Nanobody design against a bacterial DUF7718 domain-containing protein

The target is a DUF7718 domain-containing protein from bacteria.

Target sequence: MKFVVQLEVWVKEHWHPAIRYDTAHGFAHCDILHYGGKVEKVRMPALDYKEALTYADEDLEQNWQAYRERYMKEVPHDG

Starting nanobody, numbered sequentially along the chain and not by an antibody scheme: QVQLQESGGGLVQPGGSLRLSCAASGTIISRVIMGWYRQAPGKERELVASIFRRGGTNYAESVEGRFTISRDNVKNTLYLQMNSLKPEDTAMYYCRDFVSGSWGQGTQVTVSS

The two are predicted to dock like this:
């Protein structure tokens, strides 16, 4: 079973992903996405996909505000 | 608000051991994804080890079996135990809170005869 779970933030009239959990490369991983396109990749622990999905949901439930705040600090204030 | 301060670096002989510490404030390290990076001169920073909220860990292939990431939730401190050190492990080591994006100032590890 494959999944994508992501947090998006509204910036300058567009939704931008700030963090994404997915199984795109045959294993569960976490991408930390930065304003301007840089992506920081972090491999998840060796979990089955159901466990990885539960972890992703719990992480976002717990930490969504901090992820959003990190992303928003990267956005230029003019424009 | 999040502050990370590394310590425990130094000069060590090949085959030796060091334990790095990262004291955290402004975040609760058991609730976030934490990691250790290193940067050798002229190279990009590379992720060495990570620990997730529930305690699951990952390691770079070059350090697996030799390095161990751990944390003390009472002291709010992240650790990297480094055993069987090699000259190629020489680098500045940085602690990171992946959720806030914060970095520490780094601690130098030098492995030489």
């Amino acid at each position: 079973m494959k999944f994508v779970v992501q947090l998006e933030v509204w910036v300058k009239e567009h939704w931008h992903p700030a963090i994404r959990y997915d199984t795109a490369h045959g294993f569960a991983h976490c991408d930390i996405l930065h304003y301007g396109g840089k992506v920081e990749k972090v491999r998840m622990p060796a979990l089955d996909y159901k466990e990885a999905l539960t972890y992703a949901d719990e992480d976002l439930e717990q930490n969504w505000q901090a992820y959003r705040e990190r992303y928003m600090k990267e956005v230029p204030h003019d424009g | 608000q999040v502050q990370l301060q590394e310590s425990g670096g130094g000069l060590v002989q090949p085959g030796g051991s060091l334990r790095l510490s990262c004291a955290a404030s402004g975040t609760i390290i058991s609730r976030v994804i934490m990691g250790w990076y290193r940067q050798a001169p002229g190279k990009e920073r590379e992720l060495v080890a990570s620990i997730f909220r529930r305690g699951g860990t990952n390691y770079a292939e070059s350090v697996e079996g030799r390095f161990t990431i751990s944390r003390d939730n009472v002291k709010n401190t992240l650790y990297l135990q480094m055993n069987s050190l090699k000259p190629e492990d020489t680098a500045m080591y940085y602690c990171r809170d992946f959720v806030s994006g914060s970095w520490g100032q780094g601690t130098q590890v030098t492995v030489s005869s």

All structures and binding effects described here are computed predictions, not measurements.

If V99S is tested, it should come out far behind the starting design. The binder's V99, in CDR3, rests against N63, A66 and Y67 on a target helix. With serine there, the binder cannot be placed reliably on the target. A small polar side chain is probably a poor substitute for valine against an alanine and an aromatic ring.

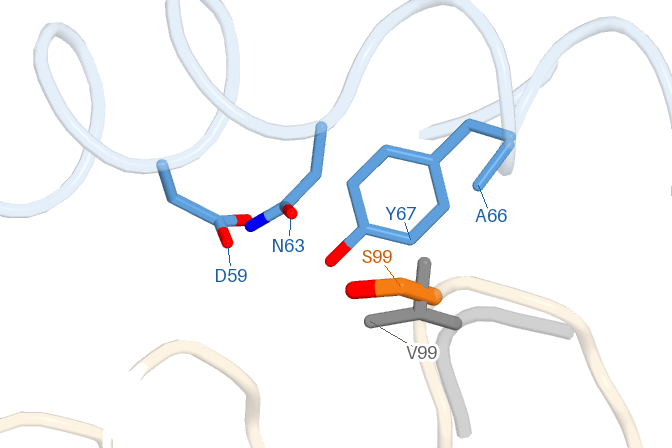
V99S beside target D59, N63, A66 and Y67, with the old side chain in gray, the new one in orange and target residues in blue. Each close-up shows one of several predicted models, with close polar atoms joined by dashes; the description keeps to bonds found in a majority of the models.

In the V32T mutant, the binder's predicted hold on the target is much weaker. V32, in CDR1, only grazes target N63, and the mutant has no dependable bound model. So slight a contact does not explain the loss. Threonine is about the size of valine but polar, so the change may disturb the loop itself.

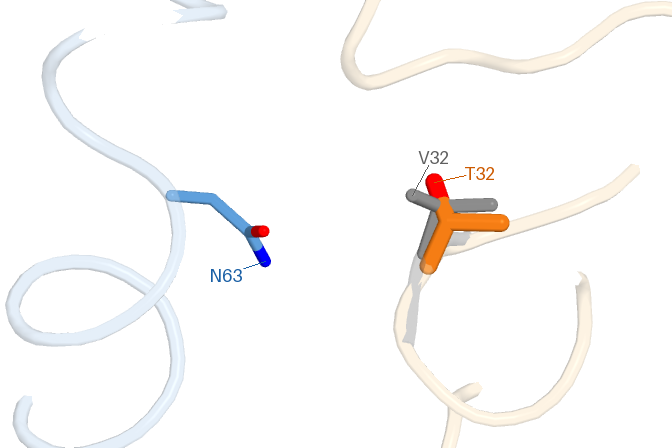
V32T shown with target N63.

As for R54L/S100A, the binder is predicted to end up binding worse. Its R54, in CDR2, lies against target Y55 and forms a salt bridge with target E58, while its S100, in CDR3, just brushes target R70. The mutant's position on the target is uncertain. Leucine cannot form the salt bridge, which makes it the likelier cause, but neither change is tried alone.

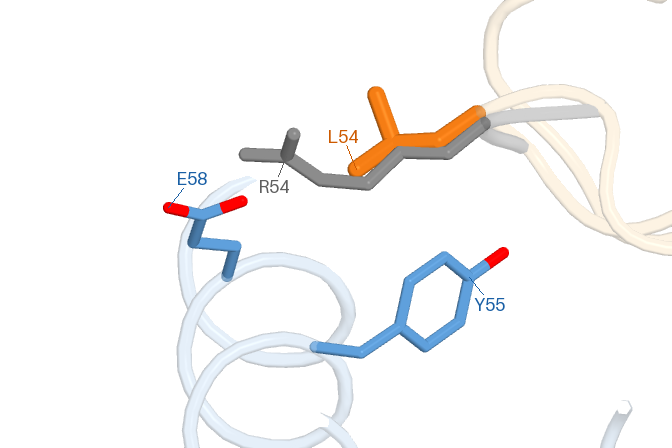
R54L shown with target Y55 and E58.

F52W, when placed in the starting design, shifts predicted binding favorably. The binder's F52, in CDR2, sits against target V42, R43, M44, P45 and Y55. Tryptophan keeps all of these except R43 and also reaches Y21 and C30 on the target's strands. The larger ring system seems to fill this mostly hydrophobic site more completely, enough to outweigh a lost hydrogen bond between the binder's framework Y37 and target E40. F52W is carried forward as the best design so far.

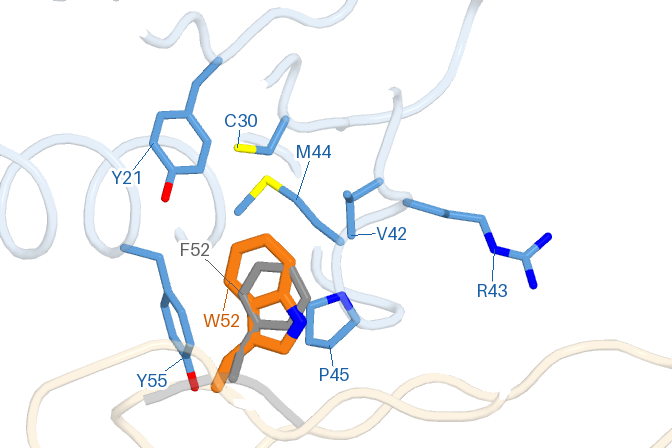
F52W shown with target Y21, C30, V42, R43, M44, P45 and Y55.

Versus the best design so far, the N58E/V99I mutant is probably the weaker binder. The binder's N58, in CDR2, leans on target R43 and hydrogen bonds to the backbone of M44. Glutamate touches target R43, M44 and P45 but makes neither that bond nor a salt bridge. Isoleucine at 99 meets the same target residues as valine, while the backbone hydrogen bond from the binder's R31, in CDR1, to target N63 disappears. Either change could be responsible.

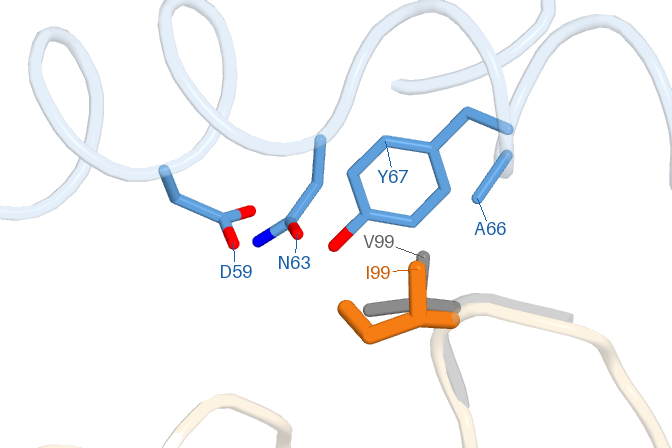
V99I shown with target D59, N63, A66 and Y67.

One would expect W52Y/R53G, compared with the best design so far, to bind the target far more weakly. The change to tyrosine puts a smaller, more polar ring in the binder's tryptophan site. Next to it in CDR2, glycine removes an arginine that lies along target E58 and D59 and forms a salt bridge with E58, and it may also loosen the loop. No trustworthy complex emerges, and the two effects cannot be separated.

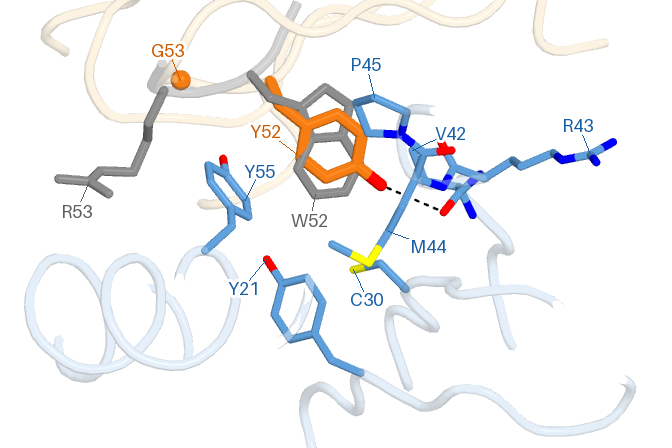
W52Y/R53G shown with target Y21, C30, V42, R43, M44, P45 and Y55.

If I33L is tested, it should come out level with the best design so far. The binder's I33, in CDR1, makes only glancing contact with target Y21, D59 and Y67, and leucine is just as lightly engaged, with target V42. The binder's N58 also stops leaning on target R43, at no evident cost. Either hydrophobic isomer appears to serve, and I33 stays.

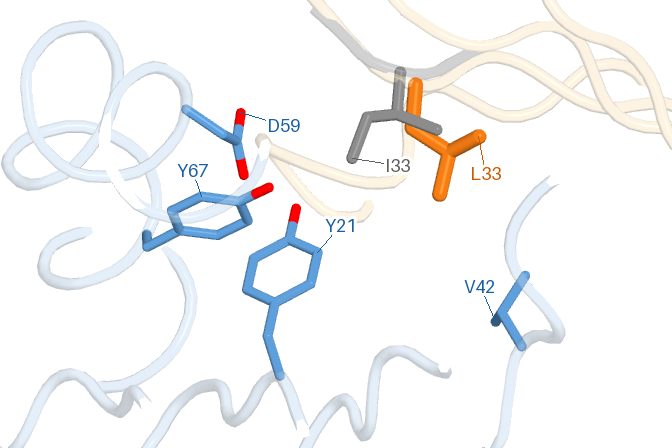
I33L shown with target Y21, V42, D59 and Y67.

In the W52L/N58T mutant, the modelled hold on the target is much weaker. Leucine is far smaller than the tryptophan that spans the site from target Y21 and C30 to P45 and Y55, and threonine replaces the asparagine that bonds to the target's M44 backbone. The model settles on no clear binding arrangement. An underfilled hydrophobic site is a plausible cause, though threonine may contribute.

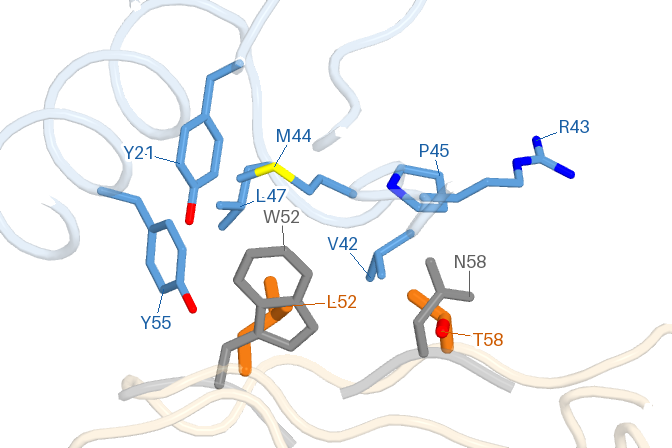
W52L/N58T shown with target Y21, V42, R43, M44, P45, L47 and Y55.

As for N58R, the binder is expected to bind about as well as before. Like asparagine, arginine lies against target R43 and hydrogen bonds to the backbone of M44. It also brings a positive charge close to that of R43, with no apparent net penalty, perhaps because long, flexible side chains can turn their charges toward solvent. N58 is retained.

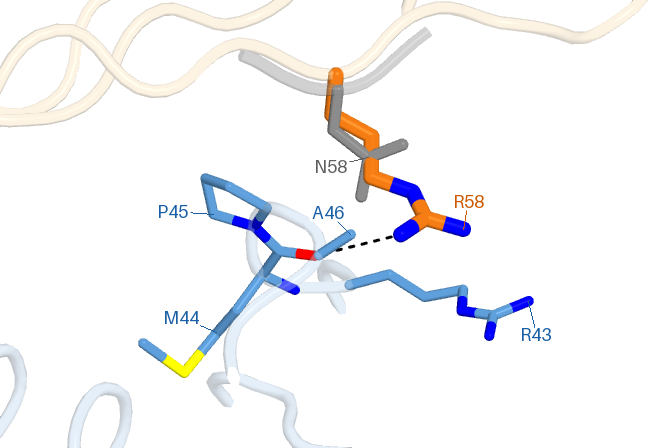
N58R shown with target R43, M44, P45 and A46.

V99G/S100H, when placed in the best design so far, shifts predicted binding unfavorably. Without a side chain, binder position 99 gives up its snug fit against target N63, A66 and Y67 and only skims A66, Y67 and R70. Histidine at 100 settles against target A66, whereas serine has only faint contact with R70 and K73. The new contact probably does not make up for the missing valine, although histidine could carry a cost of its own.

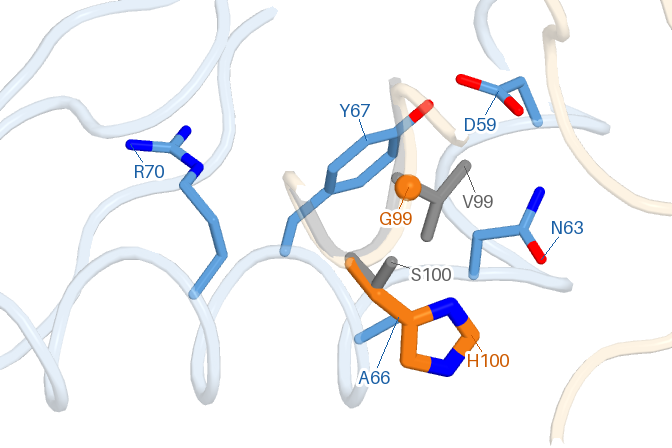
V99G/S100H shown with target D59, N63, A66, Y67 and R70.

Versus the best design so far, F98S is probably the weaker binder. The binder's F98, in CDR3, covers I32 and V42 on the target's strands, while serine hardly reaches target I32 and Y67. This single change suggests that the aliphatic patch needs a sizeable nonpolar partner.

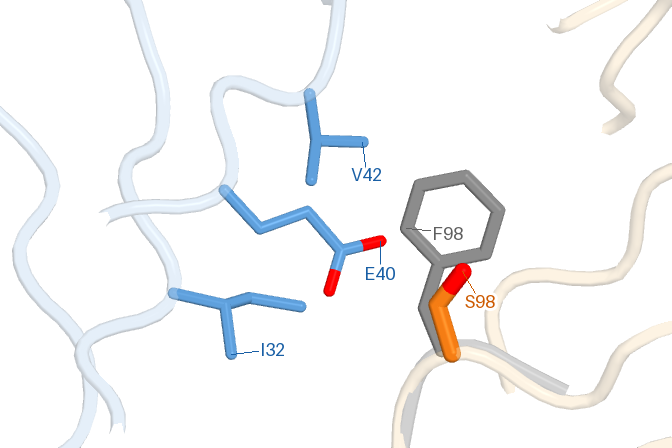
F98S shown with target I32, E40 and V42.

One would expect R53N, compared with the best design so far, to bind the target much more tightly. The binder loses the arginine's salt bridge with target E58, and the shorter asparagine hydrogen bonds to the backbone of target Y55. Its neighbors gain contacts too: the binder's R54 now lies against target T54 and E58, and the backbone of its G56 hydrogen bonds to target Y55. The binder's V99 loses its contact with target A66. The likely explanation is that asparagine lets CDR2 seat more closely on the helix, which is worth more than the salt bridge. R53N joins F52W in the best design so far.

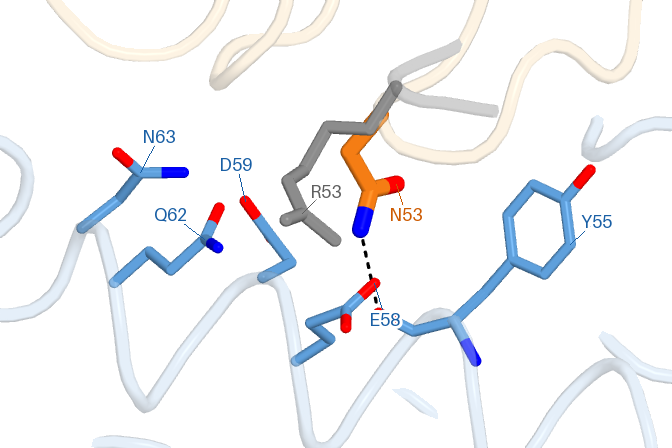
R53N shown with target Y55, E58, D59, Q62 and N63.

If Y59D/F98L is tested, it should come out ahead of the best design so far. Binder position 59, in CDR2, has no lasting target contact as either tyrosine or aspartate. At this stage the binder's F98 rests on target V42 and makes a backbone hydrogen bond to R70. Leucine lacks that bond but covers both I32 and V42. A branched aliphatic side chain may fit the patch better, but an indirect effect of Y59D cannot be excluded. Both changes are carried forward.

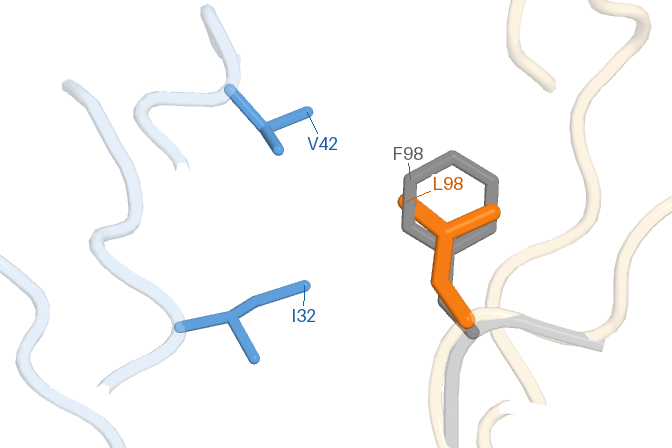
F98L shown with target I32 and V42.

In the G56V/V99P mutant, the predicted hold on the target is weaker. Valine at binder position 56 trades glycine's backbone hydrogen bond to target Y55 for side-chain contact with P45 and Y55. Proline at 99 touches target N63 and Y67, as valine does. The binder's N53 gains contact with target Y55 and a hydrogen bond to E58 but leaves D59, and its R54 no longer lies against target T54 and E58. These shifts point to a displaced CDR2, though proline may also constrain CDR3.

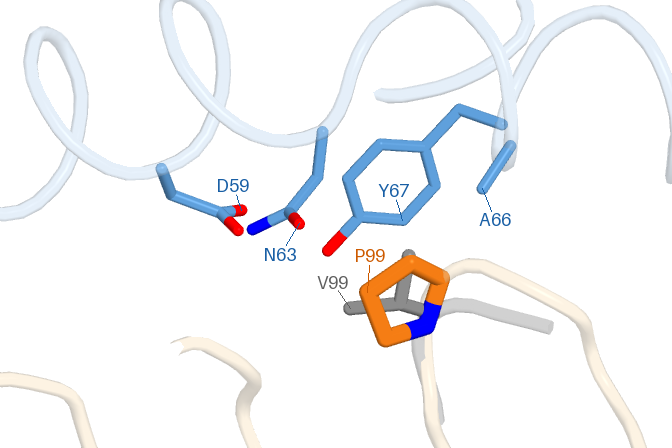
V99P shown with target D59, N63, A66 and Y67.

As for G56Y, the binder is predicted to end up binding worse. Tyrosine reaches target P45 and L47, and the binder's R31 and N53 pick up contacts with target Q62 and Y55, respectively. However, the hydrogen bonds from binder positions 53 and 56 to target Y55 are both lost, as are the contacts of N53 with target D59 and of R54 with target T54. The ring seems to gain its contacts by pushing the loop out of place.

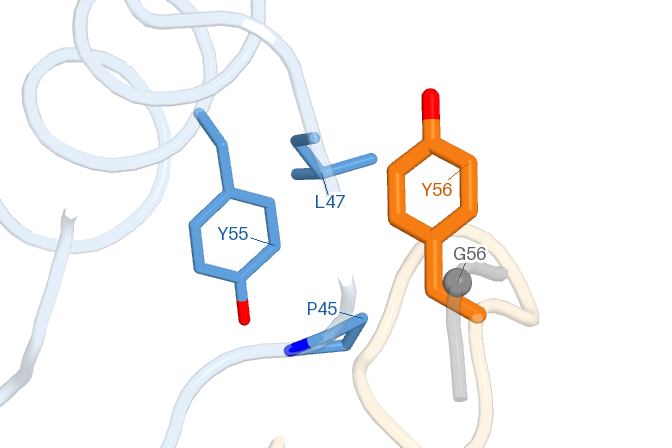
G56Y shown with target P45, L47 and Y55.

G56M, when placed in the best design so far, shifts computed binding unfavorably. Methionine lies against target P45, L47 and Y55, yet the same hydrogen bonds to Y55 and the same contacts with target D59 and T54 disappear. Since a flexible side chain behaves much like a rigid ring, the loop probably needs glycine's small size or backbone freedom here.

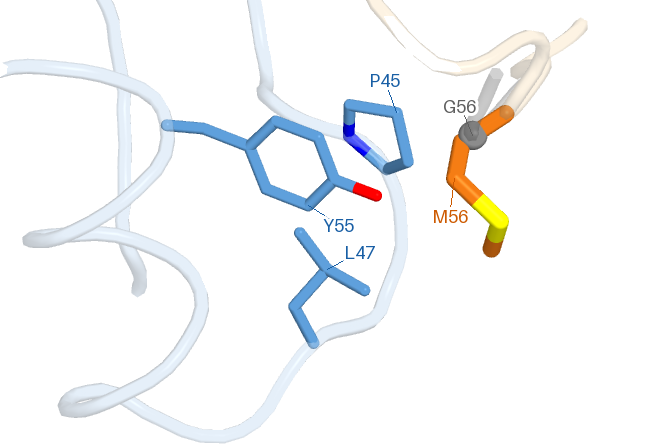
G56M shown with target P45, L47 and Y55.

Versus the best design so far, N58S is probably an equally good binder. The binder's N58 now hydrogen bonds to the backbone of target R43 and M44 and touches R43 and P45, whereas serine keeps only the contact with R43. Together with N58R, this suggests that the position is tolerant and that its hydrogen bonds add little overall. N58 stays.

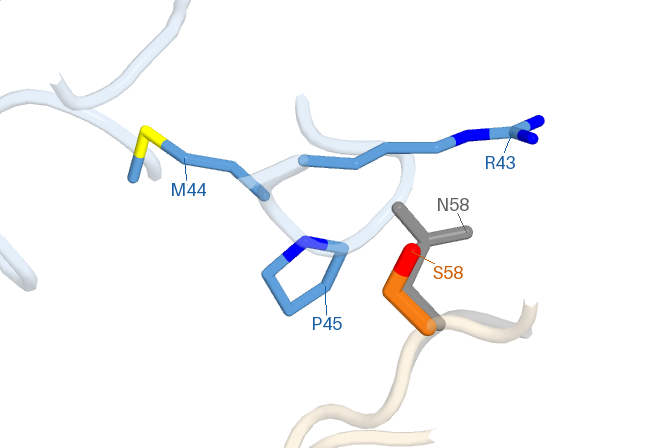
N58S shown with target R43, M44 and P45.

One would expect N53H/S100L, compared with the best design so far, to bind the target more weakly. Histidine at binder position 53 rests against target Y55 and D59 but lacks asparagine's hydrogen bond to the Y55 backbone. Leucine at 100 reaches target A66, where serine only brushes R70. Meanwhile the binder's W52 loses target C30 and V42, and its R54 loses target T54. The bulkier histidine may unseat CDR2, but the leucine's share is unknown.

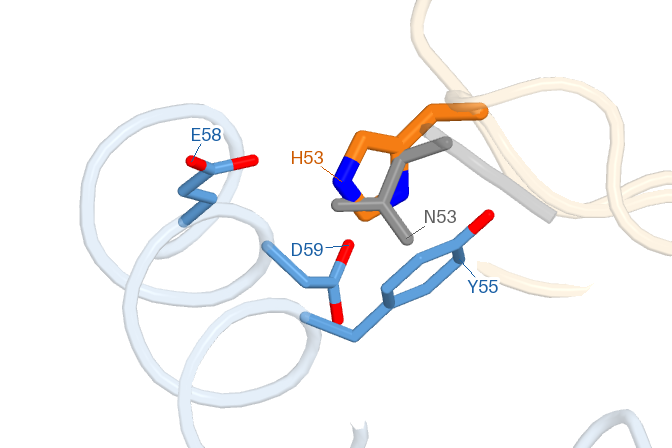
N53H/S100L shown with target Y55, E58 and D59.

The best design overall is F52W/R53N/Y59D/F98L. It is predicted to bind far better than the starting nanobody, and its interface is modelled with confidence.

Final sequence: QVQLQESGGGLVQPGGSLRLSCAASGTIISRVIMGWYRQAPGKERELVASIWNRGGTNDAESVEGRFTISRDNVKNTLYLQMNSLKPEDTAMYYCRDLVSGSWGQGTQVTVSS

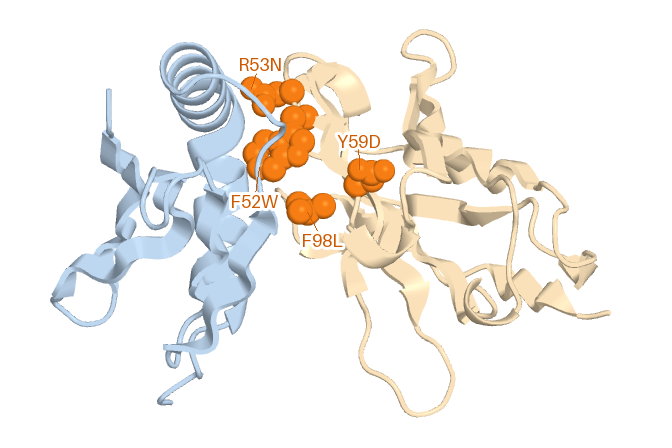
The whole final complex, with the target in pale blue, the binder in pale orange and the side chains that differ from the start as orange spheres.

The predictions favor a binder whose CDR2 fits closely around target Y55. Position 52 does best with a large aromatic side chain, tryptophan, which reaches target Y21, C30, V42, M44, P45 and Y55. Position 53 favors a compact polar asparagine that bonds to the target's Y55 backbone, and position 56 favors glycine. Arginine at 54 pairs with target E58 and is probably worth keeping.

In CDR3, the predictions favor nonpolar side chains: leucine or phenylalanine at 98 over target I32 and V42, and valine at 99 against target N63 and Y67. The binder's R96 salt bridge to target E40 and its R31 backbone hydrogen bond to target N63 are present in both the starting and final designs, although neither residue is ever changed. Position 58 accepts asparagine, arginine or serine, and position 33 accepts isoleucine or leucine.

The changes to avoid, on these predictions, are bulky side chains at binder position 56, serine at 98 or 99, and threonine at 32. Tyrosine or leucine at 52 and replacements for S100 appear only in losing pairs, so the evidence against them is less direct. Added contacts do not seem to pay when they move CDR2 out of its hydrogen-bonded seat on target Y55.